# Reading a nanobody interface on an MmcQ-like protein

The target is an MmcQ-like protein from Corynebacterium, possibly a single domain of it. The site combines strands and loops, with exposed aromatic and methionine side chains among charged and polar ones.

Target sequence: MSTPLFDTARARCHDLPGAEKTFPFDGHNADIEVWKVRGKMFAMLTRGVVTLKADPHEAEMLRATHDWIQPGWHMNKRHWISVGDGVFAEGAQYLHDLVTDSYLLVAAGLPRRRRPVDPATFGRDEGG

Starting binder, a 112-residue nanobody: EVQLVESGGGLVQAGGSLRLSCVASGIDGGMGIMAWYRQPPGNERDWVATIPDELEQAADSVKGRFTVSRDNAKNTLYLQMNSLEPEDTATYYCWDLNLEIWGQGTLVTVSS

Predicted starting complex, target first:
């Protein structure tokens, strides 16, 4: 399904090194789109939201700050958030950064030799 | 160590019922989106049913006969299988999307 929210998130996912789009249920529930790095999920696009991993403290703060951020849709609520269309009030770059942050958290959990980027340094030249 | 352990398989006559269990151990923060798959002898693993209710819940071949449910307090996923047919004979596996792991499987044999 194509929406501005999904198109924005998808474009960033596509640009992240080693990111692969998957549909985990063999065409059944084909509207569940999952992006993985080295076999580990970092983004799920379905039901009008983009579900992303976040540091548990930051996840709590993000939900408290933005009514368009909810606990991860059917995911571990400590580690995952679901981001709605309201993110565009902050701008598309805000969503881009949330996607990148999720990817980096997941990559940091991989064995060092399997990481496509160095999570400590990746993206530090972007915007700042 | 995180593990998914299926149980409840066995030999049953056609028309009978079984309830499979999948217990998640070693997890922190609970179960996510989960599914049952099955692998008939000599064939590839096929999707059977998914939870939560907002998703397509069951494959057409088992719809109305199989019901998936879970008990989050026990970290357990269930598959209730009714009106079993010989074609349901397979090793049944549970899978968790968030953890991206499989269980070891439990064999169901349905005799004529």
């Amino acid at each position: 399904m194509s929406t501005p929210l999904f198109d924005t998130a998808r474009a960033r996912c596509h640009d992240l090194p080693g990111a692969e789009k998957t549909f985990p249920f063999d065409g059944h529930n084909a509207d569940i789109e999952v992006w993985k790095v080295r076999g580990k999920m970092f983004a799920m696009l379905t039901r009008g939201v983009v579900t992303l991993k976040a540091d548990p403290h930051e996840a709590e703060m993000l939900r408290a700050t933005h009514d368009w951020i909810q606990p991860g849709w059917h995911m571990n609520k400590r580690h995952w958030i679901s981001v709605g269309d309201g993110v565009f009030a902050e701008g598309a770059q805000y969503l881009h950064d949330l996607v990148t942050d999720s990817y980096l958290l997941v990559a940091a959990g991989l064995p060092r030799r399997r990481r496509p980027v160095d999570p400590a340094t990746f993206g530090r030249d972007e915007g700042g | 160590e995180v593990q998914l352990v299926e149980s409840g398989g066995g030999l049953v006559q056609a028309g009978g019922s079984l309830r499979l269990s999948c217990v998640a151990s070693g997890i922190d923060g609970g179960m996510g989106i989960m599914a049952w798959y099955r692998q008939p002898p000599g064939n590839e693993r096929d999707w059977v049913a998914t939870i939560p209710d907002e998703l397509e819940q069951a494959a057409d071949s088992v719809k109305g006969r199989f019901t998936v449910s879970r008990d989050n307090a026990k970290n357990t996923l269930y598959l209730q299988m009714n009106s079993l047919e010989p074609e349901d004979t397979a090793t049944y596996y549970c899978w968790d999307l968030n953890l991206e792991i499989w269980g070891q499987g439990t064999l169901v044999t349905v005799s004529s």

Every structure and binding effect described here is computed rather than measured. Numbering is sequential along each chain, not by an antibody scheme. Each candidate makes a few swaps in the template, the best binder so far. CDR1, CDR2 and CDR3 are the binder's recognition loops.

## Candidate 1

Q: Binder Asp28 forms a salt bridge with target Arg78 and a backbone hydrogen bond to Asn76. Binder Ile33 lies against target Phe25, Met44, Trp73 and His74, and binder Thr50 also touches that phenylalanine. What do D28Y, I33T and T50D do?

A: They are expected to reduce affinity, and no reliable pose emerges. Losing a charge pair and putting polar groups against a hydrophobic patch could both contribute.

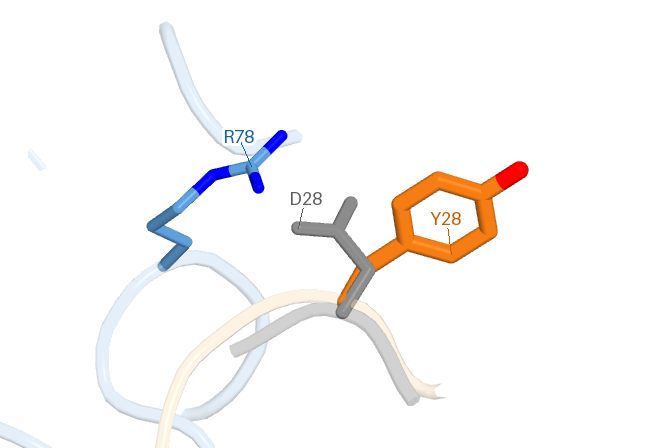
D28Y is overlaid on the earlier pose near target Arg78, with the old side chain gray, the new one orange and target residues blue. In every panel, a dashed line is a polar contact in that particular model; the description keeps to bonds found in a majority of the models.

## Candidate 2

Q: In CDR2, Pro52 touches target His74, and Glu56's backbone hydrogen-bonds to target Asn29. How do P52I and E56G fare?

A: Expected affinity is essentially unchanged, so the template stays. Ile52 adds target Ile32 and Trp73, while Gly56 loses contact. Neighboring binder residues gain some hydrogen bonds and lose other contacts, which may even things out.

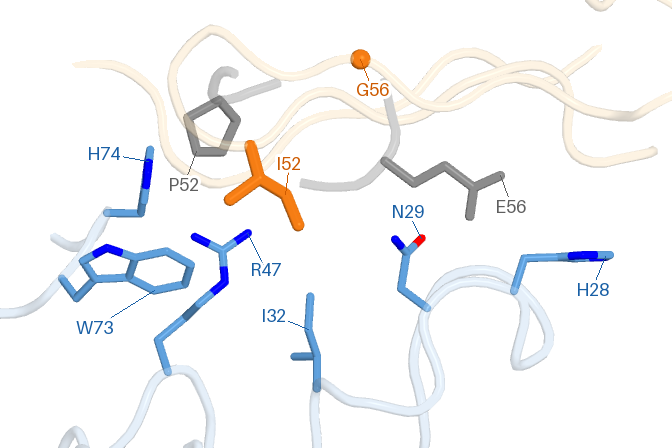
P52I and E56G appear with target Asn29, Ile32, Trp73 and His74.

## Candidate 3

Q: Binder Glu54 hydrogen-bonds to target Arg47 and His74, while binder Leu55 rests on target Asn29, Ile32 and Trp73. What follows from E54L and L55Y?

A: Reduced affinity is expected, with the binder's placement uncertain. Leucine lacks glutamate's hydrogen-bonding side chain, and tyrosine may fit poorly in the space next door.

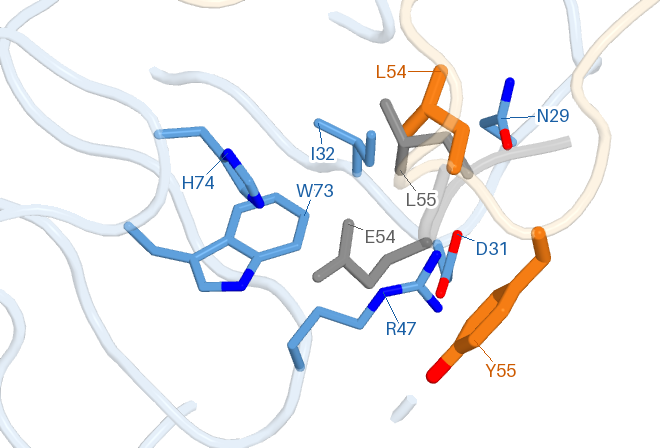
E54L and L55Y are overlaid on the earlier pose near target Ile32, Arg47 and Trp73.

## Candidate 4

Q: In CDR1, Gly29's backbone hydrogen-bonds to target Asn76, and Met31 has no stable partner. What about G29D and M31I?

A: This pair is expected to enhance affinity and becomes the template. Asp29 touches target Asn76 and hydrogen-bonds to Lys77's backbone, though binder Asp28 loses its backbone bond to target Asn76. Ile31 makes no lasting contact. The gain could come from the new bond or from a change in loop shape.

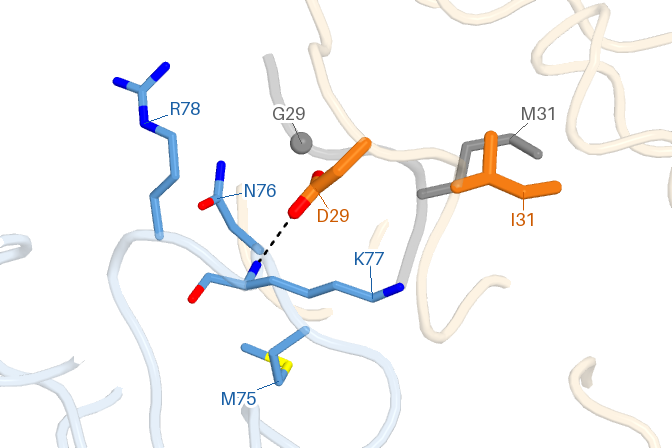
G29D and M31I appear near target Asn76 and Lys77, with the old binder overlaid on the new pose.

## Candidate 5

Q: Binder Asp29 now meets target Asn76 and Lys77. In CDR3, Asn98 touches target Met41 and Met75, while Leu99 has no regular contact. What do D29A, N98E and L99P bring?

A: A large enhancement in affinity is expected, and all three carry forward. Glu98 lies against target Met75 and Trp80, and Ala29 and Pro99 have no steady partners. Binder Asp28 hydrogen-bonds to target Asn76, and binder Tyr37 to target Pro24's backbone. Glutamate's longer reach may help, and proline may stiffen CDR3, but neither is tested alone.

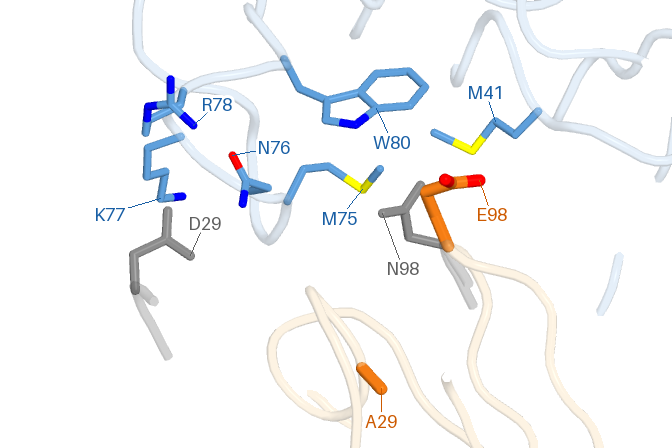
N98E and D29A appear with target Met75, Asn76, Lys77 and Trp80.

## Candidate 6

Q: Binder Gly32 grazes target His74, binder Pro52 rests on it, and binder Leu97 contacts target Val34 and Met41. How do G32A, P52Y and L97A compare?

A: They are expected to reduce affinity sharply. The pose shifts, with Tyr52 touching target Ile32 and Trp73 and hydrogen-bonding to Asn29. Ala32 still only grazes target His74, and Ala97 hardly reaches target Met41. Lost hydrophobic packing at 97 is a plausible cost.

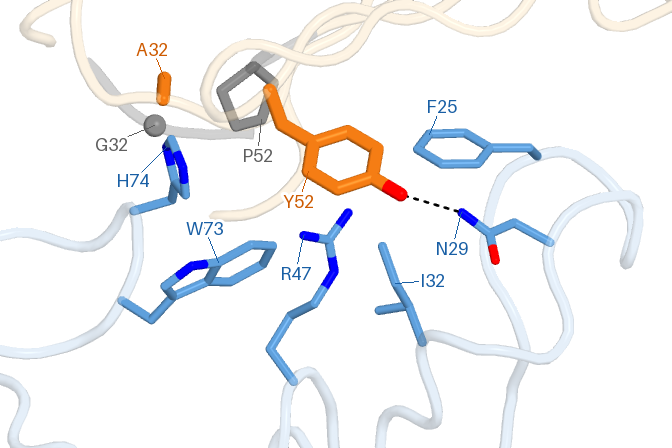
P52Y and G32A appear with target Asn29, Ile32, Trp73 and His74.

## Candidate 7

Q: Binder Ile33 sits against target Met44 and Trp73, binder Glu54 against that tryptophan, and binder Leu97 against target Val34 and Met41. What happens with I33E, E54Y and L97I?

A: Expected affinity falls steeply, and the model finds no dependable pose. Burying a charge at 33 is a likely problem, although the other swaps may add to it.

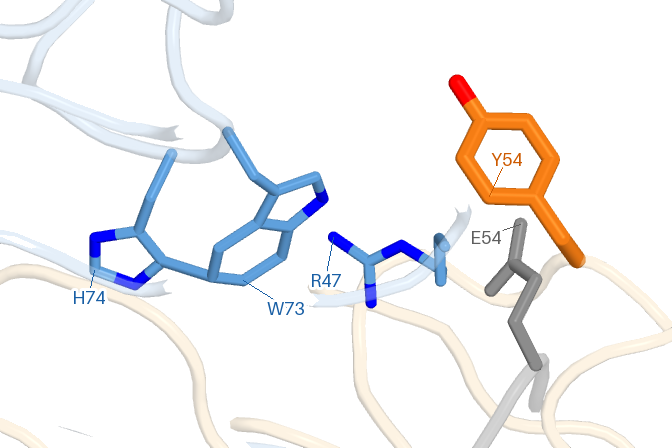
E54Y appears with target Arg47, Trp73 and His74.

## Candidate 8

Q: In CDR3, Leu97 covers target Val34 and Met41, and Glu98 covers target Met75 and Trp80. What is the effect of L97P and E98I?

A: A large reduction in affinity is expected, and the docking is unresolved. Proline and isoleucine both restrict the backbone, so they may distort this contact loop.

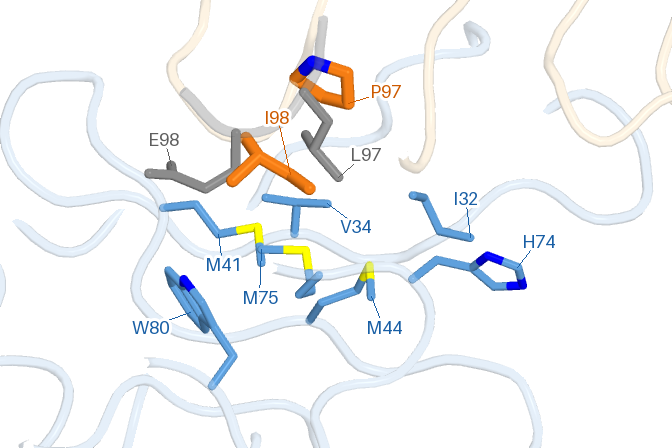
L97P and E98I are overlaid on the earlier pose near target Val34, Met41, Met75 and Trp80.

## Candidate 9

Q: Binder Pro52 touches target His74, binder Glu54 touches target Trp73, and binder Glu98 meets target Met75 and Trp80. Where do P52Y, E54D and E98F lead?

A: They lead to much lower expected affinity. Tyr52 reaches target Ile32 and Trp73, Asp54 loses contact, and Phe98 adds target Met41. The pose moves, and binder Asp28 and Tyr37 lose hydrogen bonds. Fitting a ring at 98 may displace the binder, so extra contact need not mean a better fit.

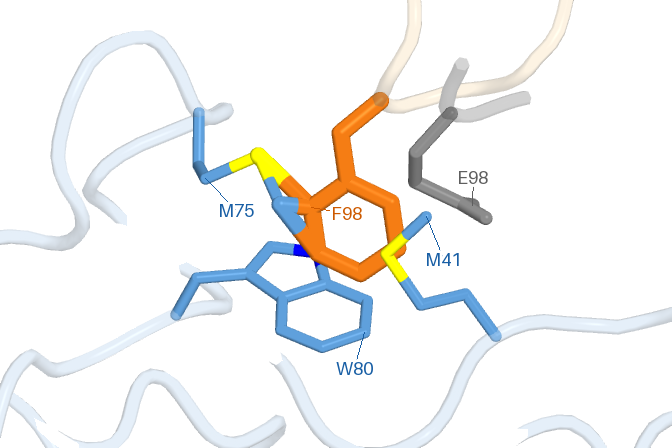
E98F appears with target Met41, Met75 and Trp80.

## Candidate 10

Q: In the template, Ile31 now touches target Asn76, and Ala35 just brushes target Phe25. What do I31Y and A35W do?

A: The pair is expected to reduce affinity greatly, leaving no trustworthy pose. Tryptophan may simply be too large for the space beside target Phe25, though tyrosine's share is unknown.

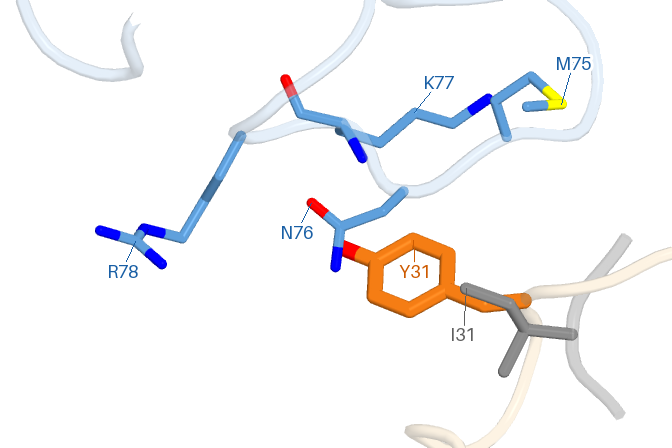
I31Y is overlaid on the earlier pose near target Met75, Asn76 and Lys77.

## Candidate 11

Q: Binder Ile31 contacts target Asn76, binder Leu55 contacts target Ile32 and Trp73, and binder Leu97 contacts target Val34 and Met41. How do I31M, L55I and L97R fare?

A: Affinity is expected to drop substantially. Met31 only skims target His74, while Ile55 adds target Phe25. Arg97 trades target Val34 for Pro24 and sits near Lys36, where repulsion between positive charges probably hurts. Binder Asp46 also approaches the like-charged target Asp26.

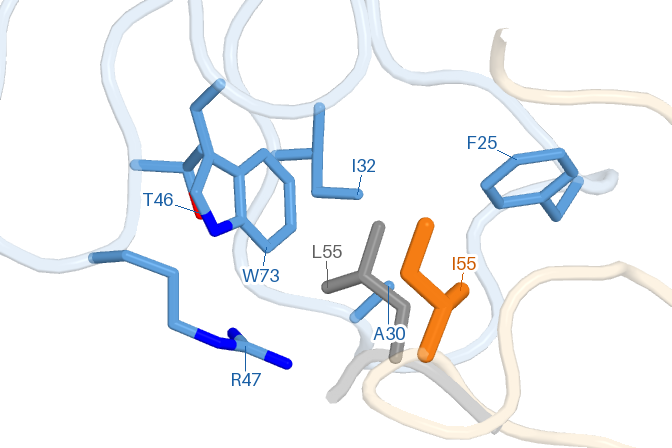
L55I appears with target Phe25, Ile32 and Trp73.

## Candidate 12

Q: Binder Leu55 leans on target Ile32 and Trp73, and binder Glu98 on target Met75 and Trp80. What comes of L55A and E98T?

A: Strongly reduced affinity is expected. Ala55 loses its contacts, and Thr98 touches target Met41 and Met75 but misses Trp80. Both side chains are shorter, which likely leaves the two tryptophans less well covered.

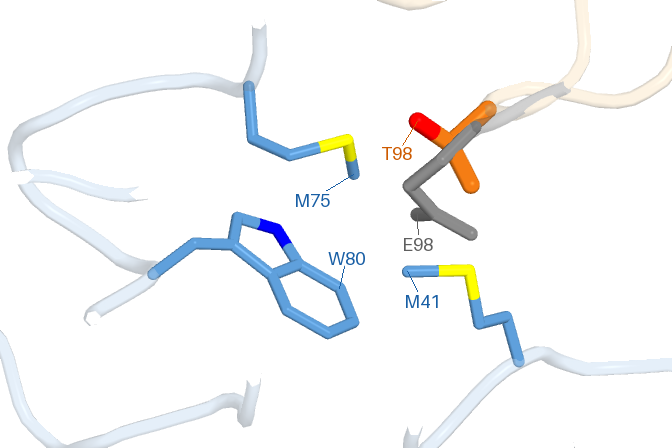
E98T appears with target Met41, Met75 and Trp80.

## Candidate 13

Q: Binder Ile27 has no steady partner, and binder Pro52 rests on target His74. What about I27M and P52Y?

A: Together they are expected to enhance affinity, giving a new template. Met27 makes no regular contact, but Tyr52 lies against target Phe25, Ile32 and Trp73. Binder Ile31 meets target His74 and Met75, and binder Gly32 pairs backbone to backbone with that histidine, while binder Asp28 leaves target Asn76.

Tyrosine plausibly fills out the hydrophobic patch, though it is not tested alone. Its presence in candidates 6 and 9 suggests that the accompanying swaps matter.

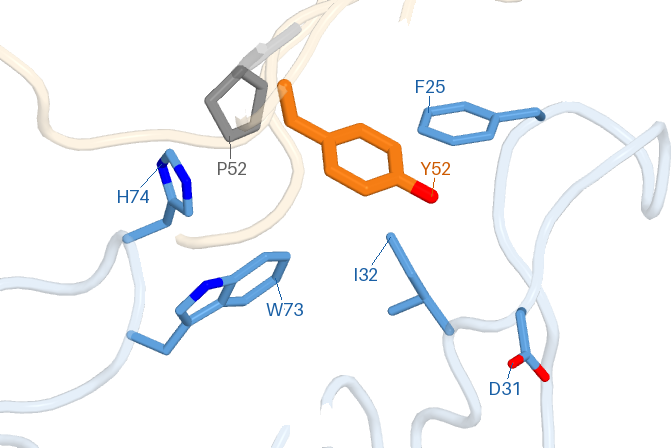
P52Y appears with target Phe25, Ile32, Trp73 and His74.

## Candidate 14

Q: Binder Ala35 sits against target Phe25, binder Gln57 brushes target Phe25 and Asn29, and binder Ala58 has no stable contact. What follows from A35M, Q57S and A58T?

A: The expected result is a major loss of affinity, with no convincing pose. As in candidate 10, a larger residue at 35 may crowd target Phe25.

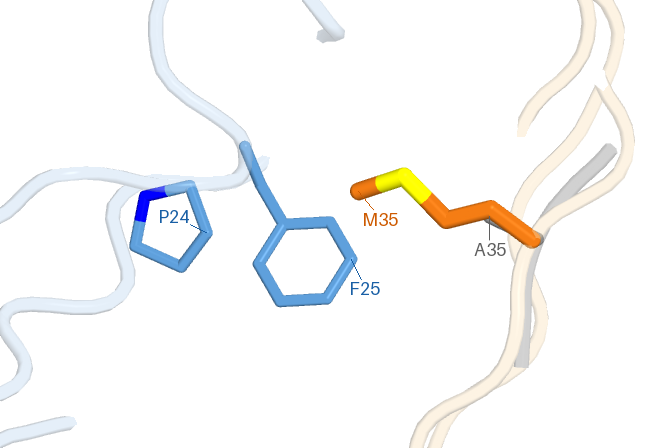
A35M appears with target Pro24 and Phe25.

## Candidate 15

Q: Binder Gly30 grazes target His74, binder Gly32 hydrogen-bonds to it through the backbone, and binder Glu100 forms a salt bridge with target Lys36. What do G30W, G32Y and E100Q do?

A: They are expected to reduce affinity severely, and the binder cannot be placed reliably. Large rings may block CDR1's close approach, and neutral glutamine cannot keep the salt bridge.

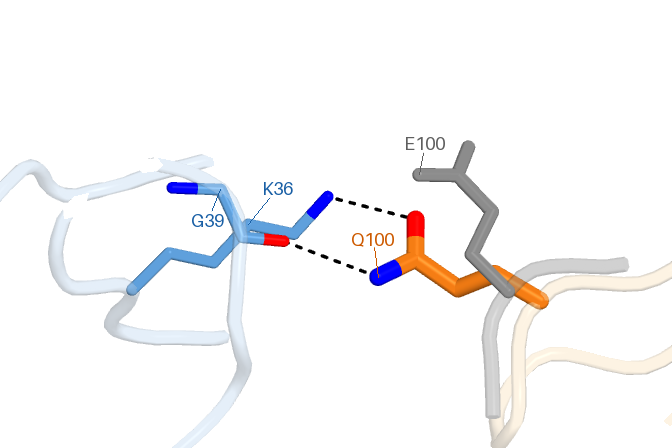
E100Q appears with target Lys36 and Gly39.

## Candidate 16

Q: Binder Thr50 touches target Phe25, and binder Tyr52 spans target Phe25, Ile32 and Trp73. How do T50A and Y52F, which each remove a hydroxyl, compare?

A: Expected affinity is lower. Both still touch target Phe25, and Phe52 keeps target Trp73 but loses Ile32. Binder Ile33 also slips off target Phe25. The smaller side chains may fill the patch less snugly.

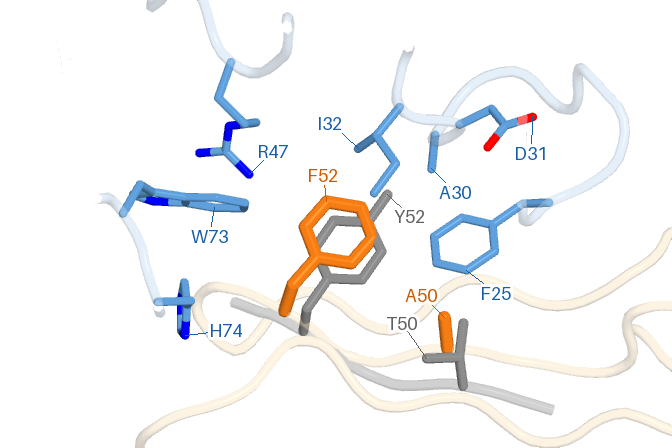
Y52F and T50A appear with target Phe25, Ile32 and Trp73.

## Candidate 17

Q: Binder Ile33 contacts target Phe25, Met44, Trp73 and His74. Binder Ala35 adjoins the same phenylalanine, and binder Glu98 meets target Met41, Met75 and Trp80. What happens with I33E, A35F and E98Q?

A: A steep reduction in affinity is expected, without a credible pose. Charge at 33 and bulk at 35 repeat earlier suspects, so little can be concluded about Gln98.

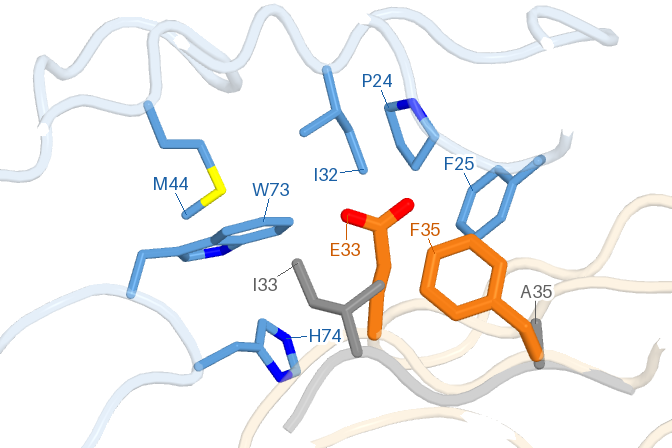
I33E and A35F are overlaid on the earlier pose near target Phe25, Met44 and Trp73.

## Candidate 18

Q: Binder Ile31 lies on target His74 and Met75, and binder Tyr52 on target Phe25, Ile32 and Trp73. What is the effect of I31S and Y52S?

A: The serines are expected to reduce affinity. Ser31 only brushes its former partners, Ser52 just reaches target His74, and binder Gly32 loses its bonds to that histidine. Serine is probably too small and polar to replace this packing.

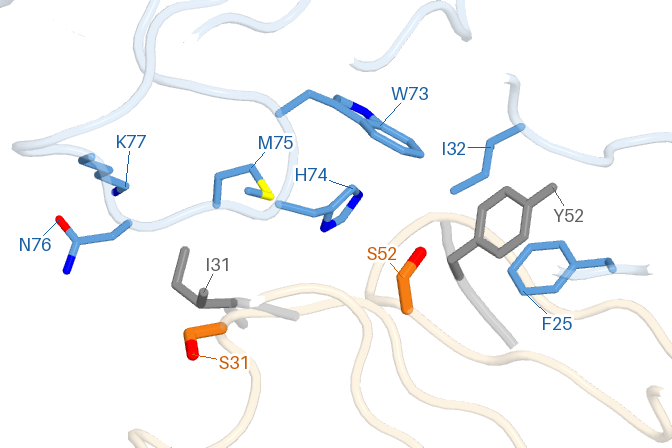
Y52S and I31S appear with target Phe25, Trp73, His74 and Met75.

## Candidate 19

Q: Binder Gly30 lightly touches target His74, while binder Ala58 has no steady partner. What do G30L and A58H bring?

A: Reduced affinity is expected. Neither new side chain makes lasting contact, yet binder Gly32 loses its hydrogen bonds to target His74. Glycine at 30 may permit a loop shape that leucine disfavors.

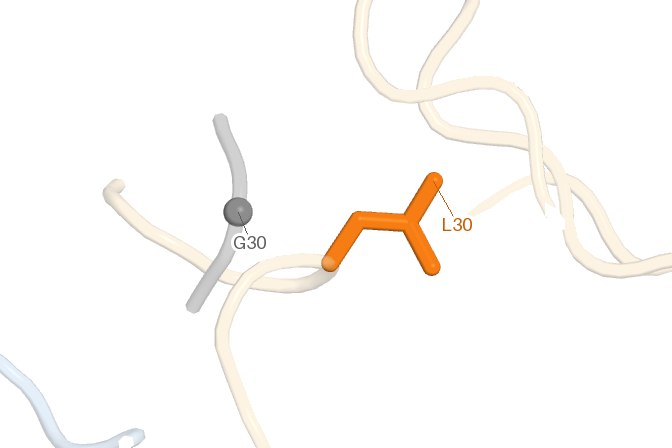
G30L appears with the old binder overlaid on the new pose and no target residue close enough to draw.

## What this target wants from a binder

The best design is candidate 13, which carries I27M, G29A, M31I, P52Y, N98E and L99P. Its modelled interface is confident, and its expected affinity is far above the starting binder's.

Final sequence: EVQLVESGGGLVQAGGSLRLSCVASGMDAGIGIMAWYRQPPGNERDWVATIYDELEQAADSVKGRFTVSRDNAKNTLYLQMNSLEPEDTATYYCWDLEPEIWGQGTLVTVSS

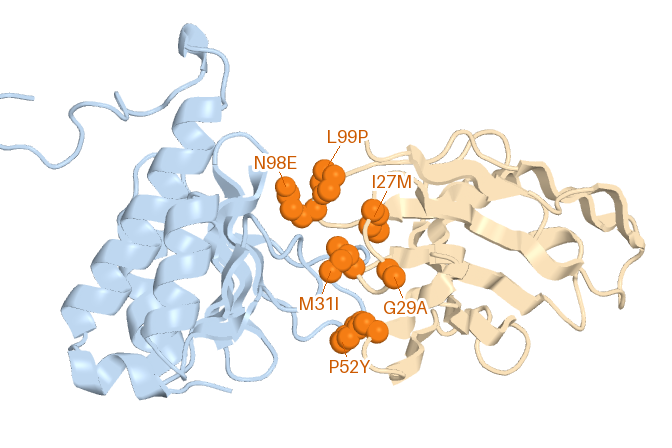
The final complex shows the target in pale blue, the binder in pale orange and side chains that differ from the start as orange spheres.

Because swaps come in groups, preferences at single positions remain inferences. The predictions favor hydrophobic cover for target Phe25, Ile32, Met44 and Trp73, supplied by binder Ile33 and Tyr52. Binder Trp47, Thr50, Trp95 and a small Ala35 complete the enclosure of target Phe25.

Along target His74 and Met75, they favor binder Ile31 flanked by glycines at 30 and 32, allowing backbone pairing. In CDR3, they favor leucine at 97 against target Val34 and glutamate at 98 along target Met41, Met75 and Trp80. Acidic binder residues at 53 and 100 pair with target Arg47 and Lys36, respectively.

The predictions argue against polar or charged residues at binder position 33, bulk at 35, replacing the glycines at 30 and 32, shrinking Tyr52 or Leu55, and shortening Leu97 or making it positive.